Supplementary Note: Sequential Mutation of a Nanobody Against an Antibiotic Biosynthesis Monooxygenase

The target was an antibiotic biosynthesis monooxygenase from Terriglobia; the sequence used may be one domain of it.

Target sequence: MIVLKVDMVVKPGTEEKCREYIHILQENSRQEPGCMLYIGHQSTEDSRKFMFYEQYRDHAALEAHRNAPYFQQYVNAGLDTIMEERSRDLYRAVE

Starting nanobody, the first working design, with residues numbered sequentially along the chain: QVQLVETGGGLVQAGGSLRLSCAASGNIREFEGLGWYRQAPGKQRELVAAIQSGGRLIYADSVQGRFTISRDNAKNAVYLQMNSLTPEDTAVYFCNAQAREPGDRNRMKFYWGQGTQVTVSS

The two are predicted to dock like this:
């Protein structure tokens, strides 16, 4: 099992649009067989900062997520249009 | 800092062509992504075309076969060739570049130009 933490900063005034994209991405990603958990978060200190916490069975499941049709639609043609910064960090559970 | 400046917009008749250019500060070989987006009045900004890391090209379905994205590393430029234009292509077109933040291997900065207007008359 692998964890992906995605941190984002969006353009000022696009916070509501970001939440809309997050809801759509959550709904679609949670239906993927290899996606174990998918939760978007908004910072309590900076309304423009958002974070996804994502869990996948393995690297193949993560690749399948990135190749999904809704990923292009709602990330590349969605979130990216309002994005200022994004980081992606991979983790493994400590057993 | 990265600066992007678009040129080549204007008024054109339906069926016509335009070539948009984007001049970039910095070495465009170092960008993880390069793209063109557009926004029509009252609509959300949408992807038109992109060059991703590794050279993979992406086009929106509405422009597939009519538009071509390209880059010229020697001129530090990104282009959008637009053929067979229709009034539905009328929008402000924005150049986008995605580059890694120095000193933070996982952080991606998104840079946007100011946009260039394309108007297609019937």
């Amino acid at each position: 099992m692998i964890v992906l933490k995605v941190d984002m900063v969006v353009k000022p005034g696009t916070e509501e649009k970001c939440r809309e994209y997050i809801h759509i991405l959550q709904e679609n990603s949670r239906q993927e067989p290899g996606c174990m958990l998918y939760i978007g978060h908004q910072s309590t200190e900076d309304s423009r900062k958002f974070m996804f916490y994502e869990q996948y069975r393995d690297h193949a499941a993560l690749e399948a997520h990135r190749n999904a049709p809704y990923f292009q639609q709602y990330v590349n043609a969605g979130l990216d249009t309002i994005m200022e910064e994004r980081s992606r960090d991979l983790y493994r559970a400590v057993e | 800092q990265v600066q992007l400046v678009e040129t080549g917009g204007g008024l054109v008749q339906a069926g016509g062509s335009l070539r948009l250019s984007c001049a970039a500060s910095g070495n465009i070989r170092e960008f993880e992504g390069l793209g063109w987006y557009r926004q029509a009045p009252g609509k959300q900004r949408e992807l038109v075309a992109a060059i991703q890391s590794g050279g993979r090209l992406i086009y929106a379905d509405s422009v597939q076969g009519r538009f071509t994205i390209s880059r010229d590393n020697a001129k530090n430029a990104v282009y959008l060739q637009m053929n067979s234009l229709t009034p539905e292509d009328t929008a402000v077109y924005f150049c986008n570049a995605q580059a890694r933040e120095p000193g933070d291997r996982n952080r991606m900065k998104f840079y946007w130009g100011q946009g260039t207007q394309v108007t297609v008359s019937s």

All structures and binding effects described here were computed, and none was measured in a laboratory.

Round 1. The mutation was Arg107 to Asp, in CDR3 of the nanobody. It was computed to be unfavorable, and the starting sequence remained the working design. Arg107 had formed a salt bridge with target Glu85. The model did not place Asp107 reliably, so its contacts are unknown. A likely reason for the loss is charge: the mutation set an acid where a base had faced an acidic residue, with target Asp89 also nearby.

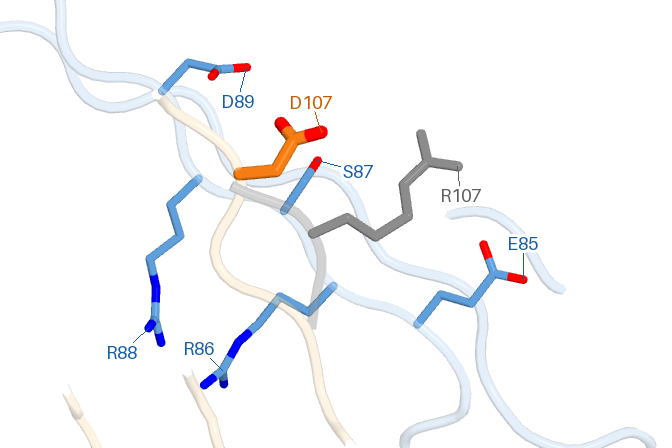
Close-up of Arg107 to Asp, with the old side chain in gray, the new one in orange and target residues Glu85, Arg86, Ser87, Arg88 and Asp89 in blue. Dashes in these pictures mark polar contacts in a single prediction; the discussion ignores those that don't recur across predictions.

Round 2. Next came Met108 to Gln, one position along in CDR3. This mutation was computed to be favorable, and Gln108 was carried into the working design. Residue 108 bonded backbone to backbone with target Arg86 both before and after, and neither side chain had a listed contact of its own. The differences lay in its neighbors: binder Gln98 gained a hydrogen bond to Arg86, and Arg107 now also packed against target Ser87. These added contacts may account for the predicted gain.

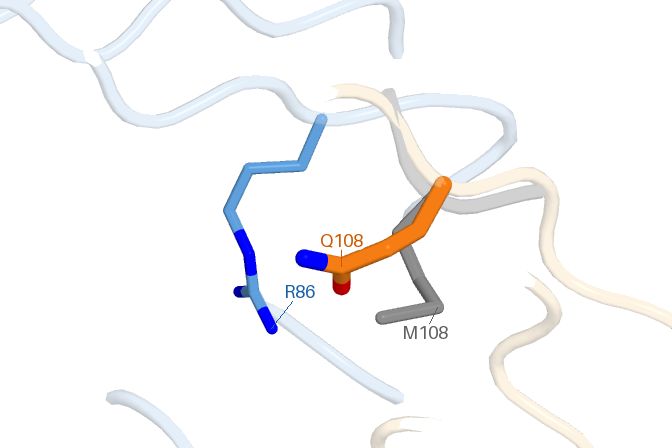
Close-up of Met108 to Gln beside target residue Arg86.

Round 3. Lys109 to Asn was tried on the working design, again in CDR3. The computed effect was unfavorable, and Lys109 stayed. The lysine had packed on target Glu85 and formed a salt bridge with it, whereas Asn109 held no steady contact with the target. Asparagine is shorter and carries no charge, so it probably could not replace the lysine's attraction to the acidic glutamate.

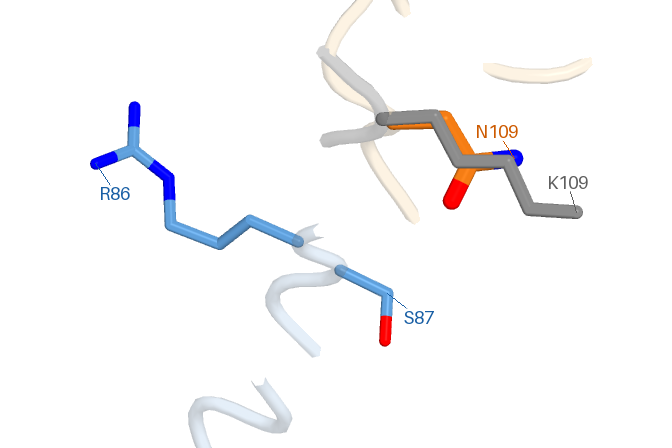
Close-up of Lys109 to Asn, with the old binder laid onto the new pose and target residues Arg86 and Ser87 shown.

Round 4. The mutation Gln98 to Leu fell at the start of CDR3. It was computed to be strongly unfavorable, and the working design was unchanged. Gln98 had hydrogen-bonded to two target residues, Asp80 and Arg86. No dependable position was found for Leu98. Leucine is similar in size to glutamine, but its side chain cannot form hydrogen bonds, which probably left those two charged partners unsatisfied.

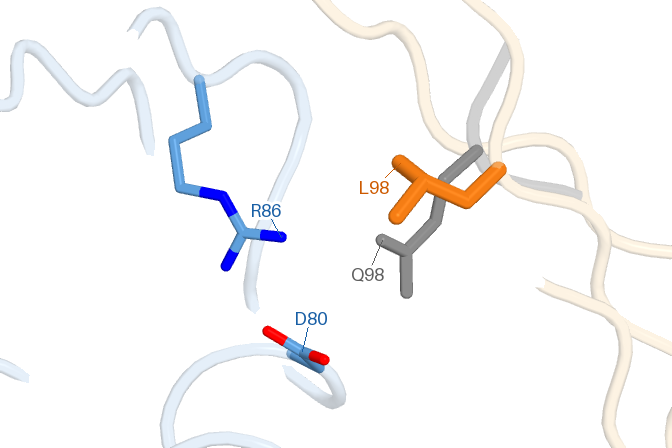
Close-up of Gln98 to Leu, with target residues Asp80 and Arg86.

Round 5. Two mutations were made together: Arg56 to Glu in CDR2 and Arg107 to Tyr in CDR3. The pair was predicted to be strongly unfavorable and was not adopted. Arg56 had only grazed target Arg66, Asn67 and Asn76, while Arg107 had both its salt bridge with Glu85 and its packing on Ser87. Neither new side chain was placed with confidence. Tyrosine lacks the positive charge needed to pair with Glu85, which may have contributed, but the two effects cannot be separated.

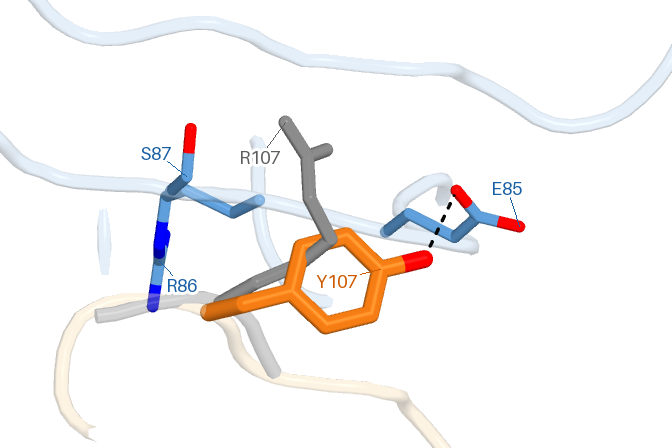
Close-up of Arg107 to Tyr near target residues Glu85, Arg86 and Ser87.

Round 6. Phe110 to Trp tested a larger aromatic side chain in CDR3. By computation it was strongly unfavorable, and Phe110 was retained. The phenylalanine had packed on target Asp80, Met83, Glu84 and Arg86, and its backbone had bonded to that of Glu84. The contacts of Trp110 could not be modelled reliably. Since tryptophan is also aromatic, its extra bulk is the likelier problem, perhaps because the site has little room to spare.

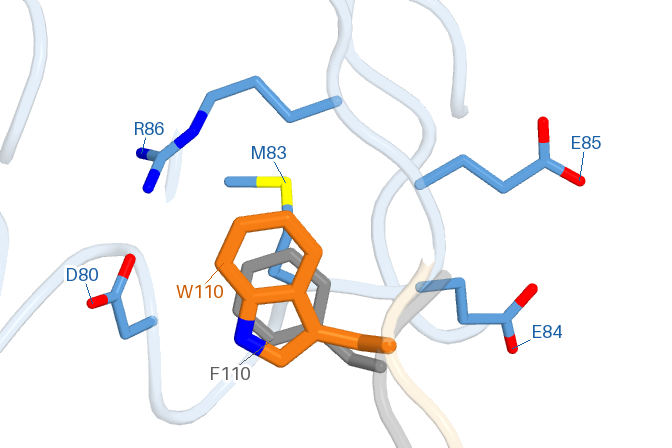
Close-up of Phe110 to Trp among target residues Asp80, Met83, Glu84, Glu85 and Arg86.

Round 7. At the same position, Phe110 to Ile was tried. This too was computed to be strongly unfavorable, and the working design stood. The contacts at stake were those of the previous round, packing on four target residues and the backbone bond to Glu84, and Ile110 had no trustworthy placement. Isoleucine is greasy like phenylalanine but smaller and not aromatic, so it probably filled the site less completely.

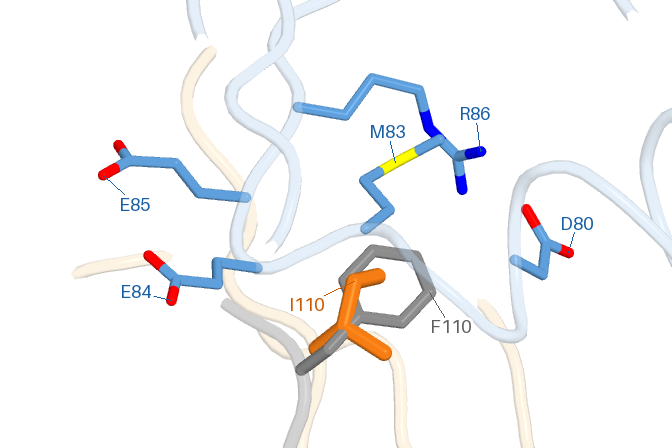
Close-up of Phe110 to Ile, showing target residues Asp80, Met83, Glu84, Glu85 and Arg86.

Round 8. This round combined Arg56 to Tyr in CDR2 with Lys109 to Asn in CDR3. Together they were computed to be unfavorable, and neither was carried forward. Tyr56 packed on target Gln72, but Asn109 made only slight contact with Arg86 and Ser87 in place of the lysine's salt bridge with Glu85. The whole binder also shifted. Binder Glu32 gained a salt bridge with Arg66 and Tyr37 gained contacts with Asp80, while Gln98 lost its bond to Asp80 and Asn106 lost its bonds to Arg88 and Asp89. The new contacts evidently did not compensate in the prediction, though the blame cannot be divided between the mutations.

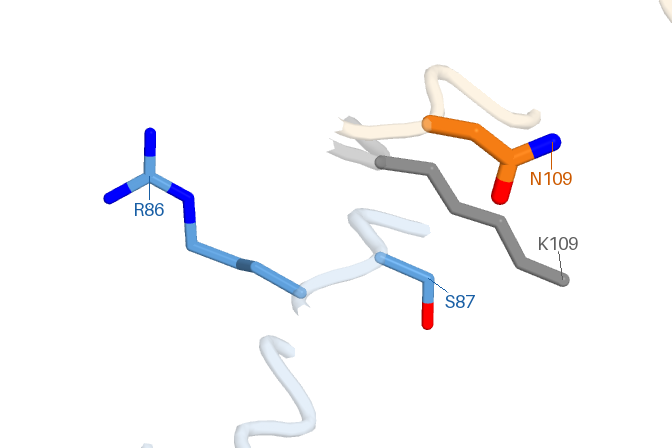
Close-up of Lys109 to Asn, with the old binder laid onto the new pose and target residues Arg86 and Ser87 drawn.

Round 9. Ile58 to Tyr changed a CDR2 residue lying against a target helix. The mutation was computed to be unfavorable, so Ile58 remained. Isoleucine had packed on target Gln72 and Asn76; Tyr58 kept only Gln72. Elsewhere, binder Gln98 lost its hydrogen bond to Arg86. The larger, partly polar tyrosine apparently suited this spot less well than a compact greasy side chain.

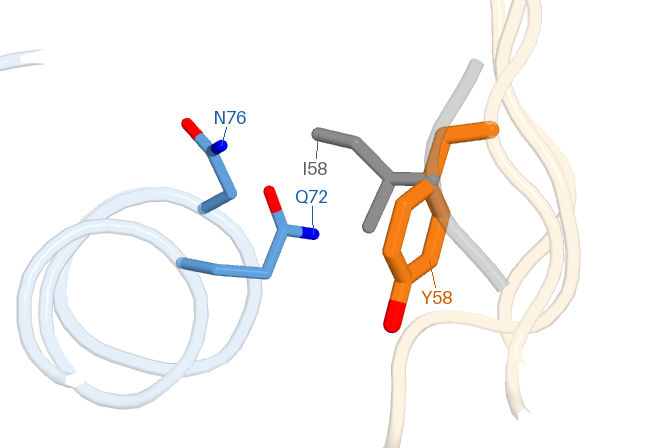
Close-up of Ile58 to Tyr with target residues Gln72 and Asn76.

Round 10. Phe110 to Gln placed a polar side chain at the CDR3 position examined in rounds 6 and 7. The result was computed to be strongly unfavorable, and Phe110 stayed in place. Once more the packing on Asp80, Met83, Glu84 and Arg86 was at stake, along with the backbone bond to Glu84, and the model gave no firm position for the replacement. Glutamine is neither aromatic nor greasy, so it was probably a poor substitute in a contact built largely on packing.

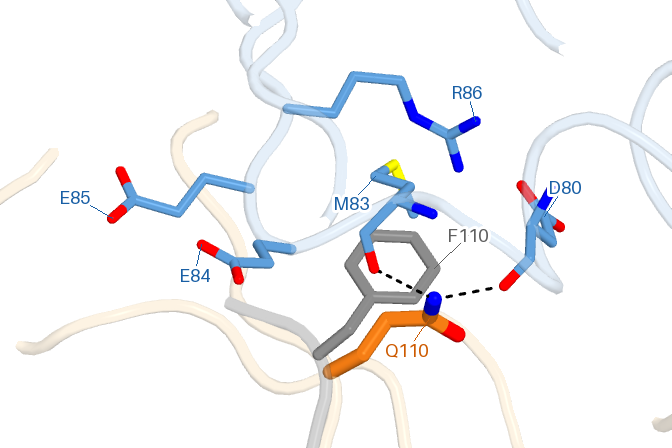
Close-up of Phe110 to Gln, with target residues Asp80, Met83, Glu84, Glu85 and Arg86 drawn.

Round 11. Ile58 to Thr returned to CDR2. It was predicted to be unfavorable, and the working design did not change. Thr58 still packed on target Gln72 but no longer on Asn76, the same contact that Tyr58 had given up. Threonine is smaller and more polar than isoleucine, which probably weakened the packing here.

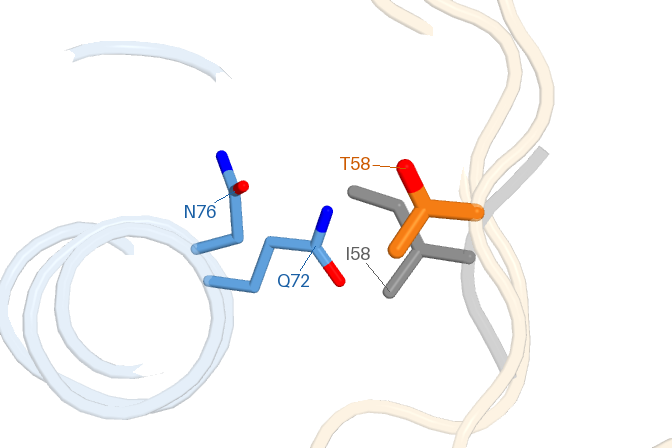
Close-up of Ile58 to Thr beside target residues Gln72 and Asn76.

Round 12. Arg56 to His in CDR2 was paired with Gln108 to Asp in CDR3. The pair was computed to be neutral, and the working design was left as it was. His56 had no steady contact, replacing an arginine that had touched the target only lightly. Asp108 preserved the backbone bond to Arg86. Binder Glu32 gained a salt bridge with Arg88 and Phe110 added packing on Glu85, yet no net benefit was predicted. The contacts do not show why, and opposing effects of the two mutations could be hidden.

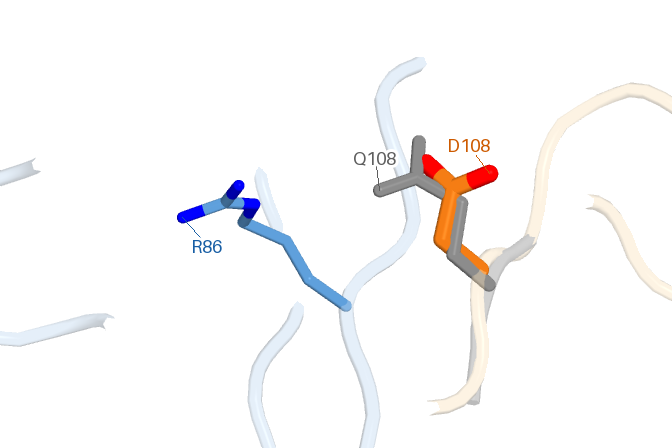
Close-up of Gln108 to Asp near target residue Arg86.

Round 13. Tyr59 to Gly removed a large side chain from CDR2. The mutation was computed to be favorable, and Gly59 joined Gln108 in the working design. Tyr59 had made only marginal contact with target Gln72; at Gly59 the binder's backbone hydrogen-bonded to that same residue. Binder Gln98 lost its bond to Arg86, but the predicted balance was still positive. With no side chain in the way, glycine may have let the backbone come closer to the target.

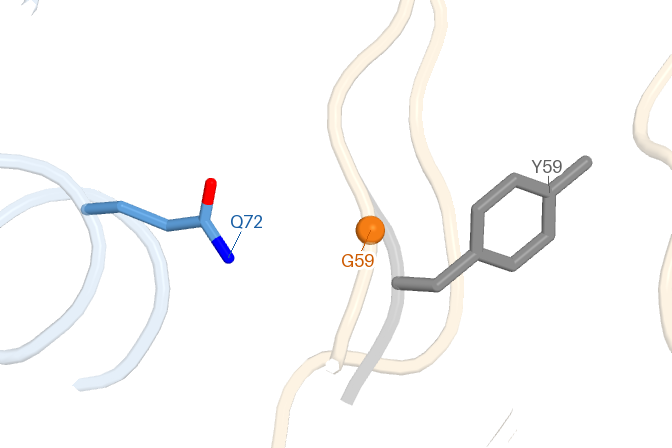
Close-up of Tyr59 to Gly at target residue Gln72.

Round 14. In CDR3, Asn106 was mutated to Ser. This was computed to be strongly unfavorable, and Asn106 was kept. Ser106 retained both the backbone bond to target Arg88 and the hydrogen bond to Asp89, but lost the packing on Arg88. Ile58 gained packing on Gln72 and Gln108 a hydrogen bond to Arg86, neither of which rescued the prediction. Serine's smaller size may explain the lost packing, though that seems a modest change for so large an effect.

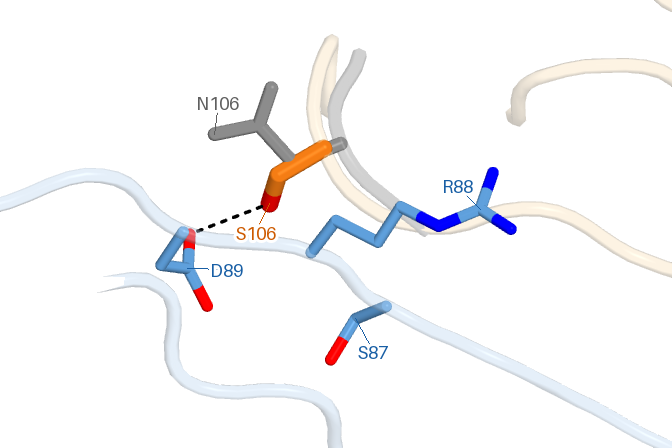
Close-up of Asn106 to Ser with target residues Ser87, Arg88 and Asp89.

Round 15. Lys109 to Asn was repeated, now in the design carrying Gly59. It was computed to be strongly unfavorable, and the lysine remained. In this version Lys109 had only skimmed target Glu84 and Glu85, and Asn109 could not be placed with confidence. The lysine's positive charge may still have mattered beside two acidic residues, even without a firm contact.

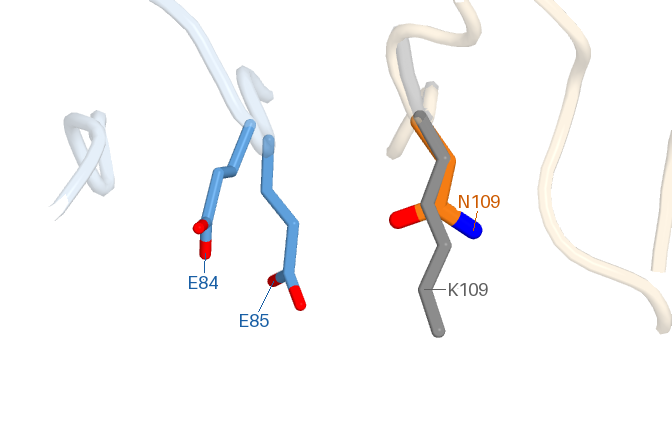
Close-up of Lys109 to Asn near target residues Glu84 and Glu85.

Round 16. Gly59 to Thr put a side chain back at this CDR2 position. The computed effect was unfavorable, and Gly59 was retained. The backbone hydrogen bond to target Gln72 disappeared, and Thr59 had no steady contact in its place. Ile58 gained packing on Gln72, which was not enough to offset the predicted loss. As with Tyr59, a side chain here may have kept the backbone from approaching Gln72.

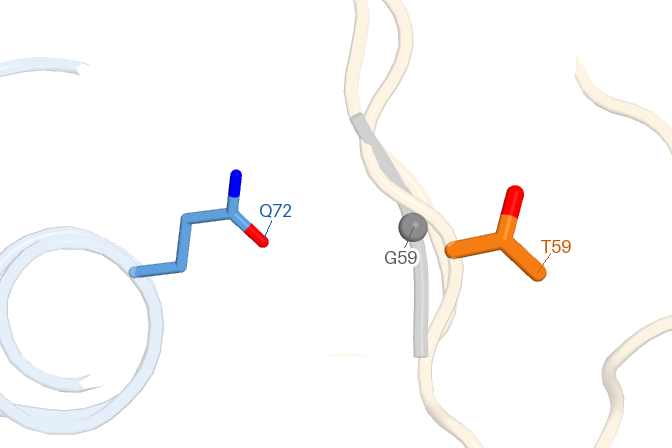
Close-up of Gly59 to Thr alongside target residue Gln72.

Round 17. Gln98 to Phe and Asn106 to Pro were introduced together in CDR3. The combination was predicted to be strongly unfavorable and was dropped. Phe98 packed on target Arg86 and Arg88 but gave up the hydrogen bond to Asp80, and Pro106 lost every steady contact that Asn106 had made with Arg88 and Asp89. The binder shifted as well, costing Gly59 its bond to Gln72 and Arg107 its salt bridge with Glu85. Phenylalanine's side chain cannot hydrogen-bond as glutamine's does, but the separate contributions remain unknown.

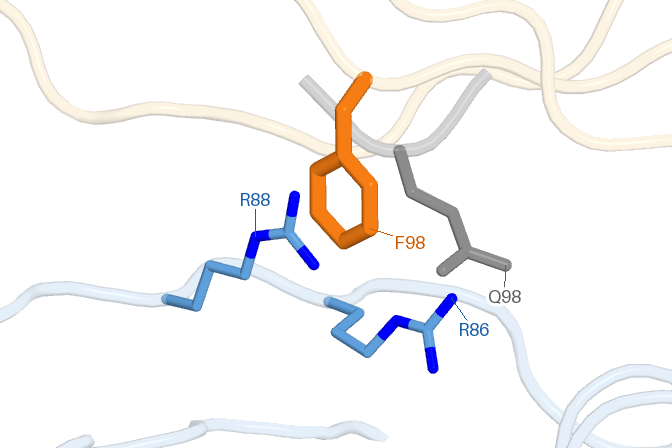
Close-up of Gln98 to Phe, with the old binder laid onto the new pose and target residues Arg86 and Arg88 shown.

Round 18. Ile58 to Leu in CDR2 was combined with Gln108 to Val in CDR3. The pair was computed to be favorable, and both mutations entered the working design. Leu58 packed on target Gln72 as well as Asn76, where Ile58 had reached only Asn76. Val108 kept the backbone bond to Arg86 and added packing on it. Binder Leu47 also gained packing on Asn76, and Gln98 regained its bond to Arg86. Broader greasy contact may underlie the predicted gain, but neither mutation can be credited alone.

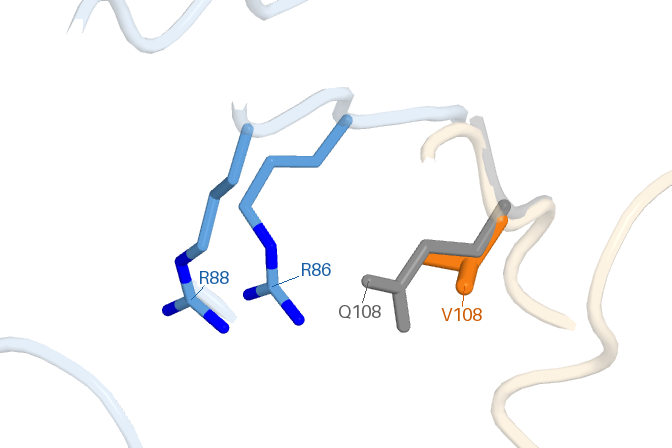
Close-up of Gln108 to Val, with target residues Arg86 and Arg88.

Round 19. Asn106 to Ser and Val108 to Gln were made together in CDR3. They were computed to be strongly unfavorable, and the working design was not altered. Ser106 kept the bonds to target Arg88 and Asp89, while Gln108 kept the backbone bond to Arg86 but lost valine's packing on it. That one lost contact hardly explains so large an effect, and the two mutations cannot be told apart.

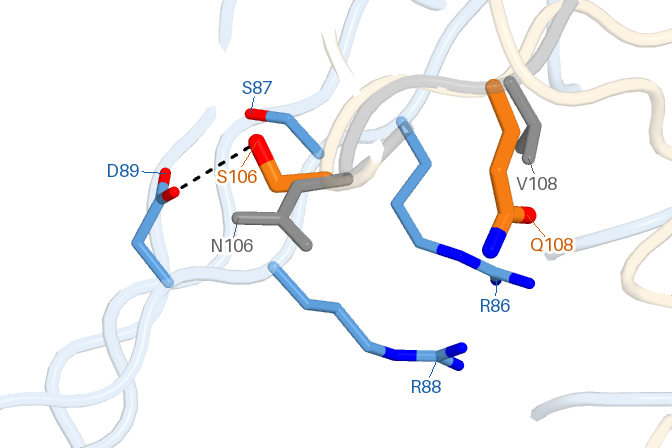
Close-up of Asn106 to Ser and Val108 to Gln with target residues Arg86, Ser87, Arg88 and Asp89.

The best design overall was the one from round 18. It differed from the start by Ile58 to Leu, Tyr59 to Gly and Met108 to Val, and its combined changes were computed to be strongly favorable.

Final sequence: QVQLVETGGGLVQAGGSLRLSCAASGNIREFEGLGWYRQAPGKQRELVAAIQSGGRLLGADSVQGRFTISRDNAKNAVYLQMNSLTPEDTAVYFCNAQAREPGDRNRVKFYWGQGTQVTVSS

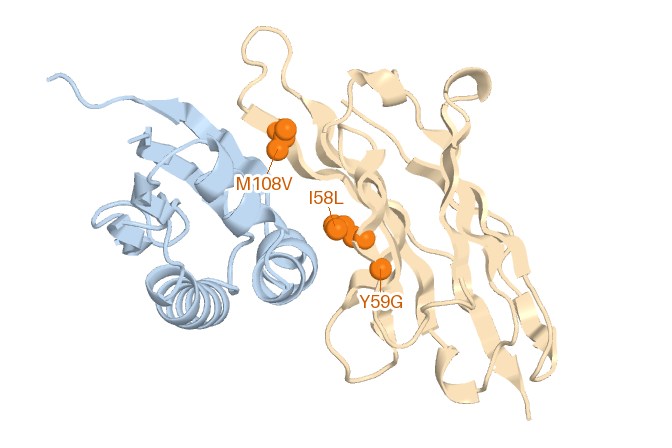
The whole final complex, with the target in pale blue, the binder in pale orange and the side chains that differ from the start as orange spheres.

What the target wants from a binder. The predictions favor a CDR3 matched to the target strand from Glu84 to Asp89, where acidic and basic residues lie close together. Position 110 appeared the most demanding: phenylalanine was preferred over a larger aromatic, a smaller greasy and a polar side chain. Positions 107 and 109 favored positive charge facing Glu85; an acid at 107 and a neutral asparagine at 109 are best avoided. At position 98, glutamine's hydrogen bonds to Asp80 and Arg86 seemed valuable, and leucine alone was strongly disfavored. Asparagine was preferred at 106, where even serine was costly for reasons the contacts only partly show. Position 108 was more tolerant, since its backbone bond to Arg86 survived every change; valine appeared in the best design, but its benefit was never isolated from that of Leu58.

Against the target helix bearing Gln72 and Asn76, the predictions favor a compact greasy residue at 58, with tyrosine and threonine both disfavored. Leucine looked promising there, though it was tested only alongside Val108. Position 59 favored glycine, whose backbone bonded to Gln72, over tyrosine or threonine. Position 56 remains unresolved, because it was never changed on its own.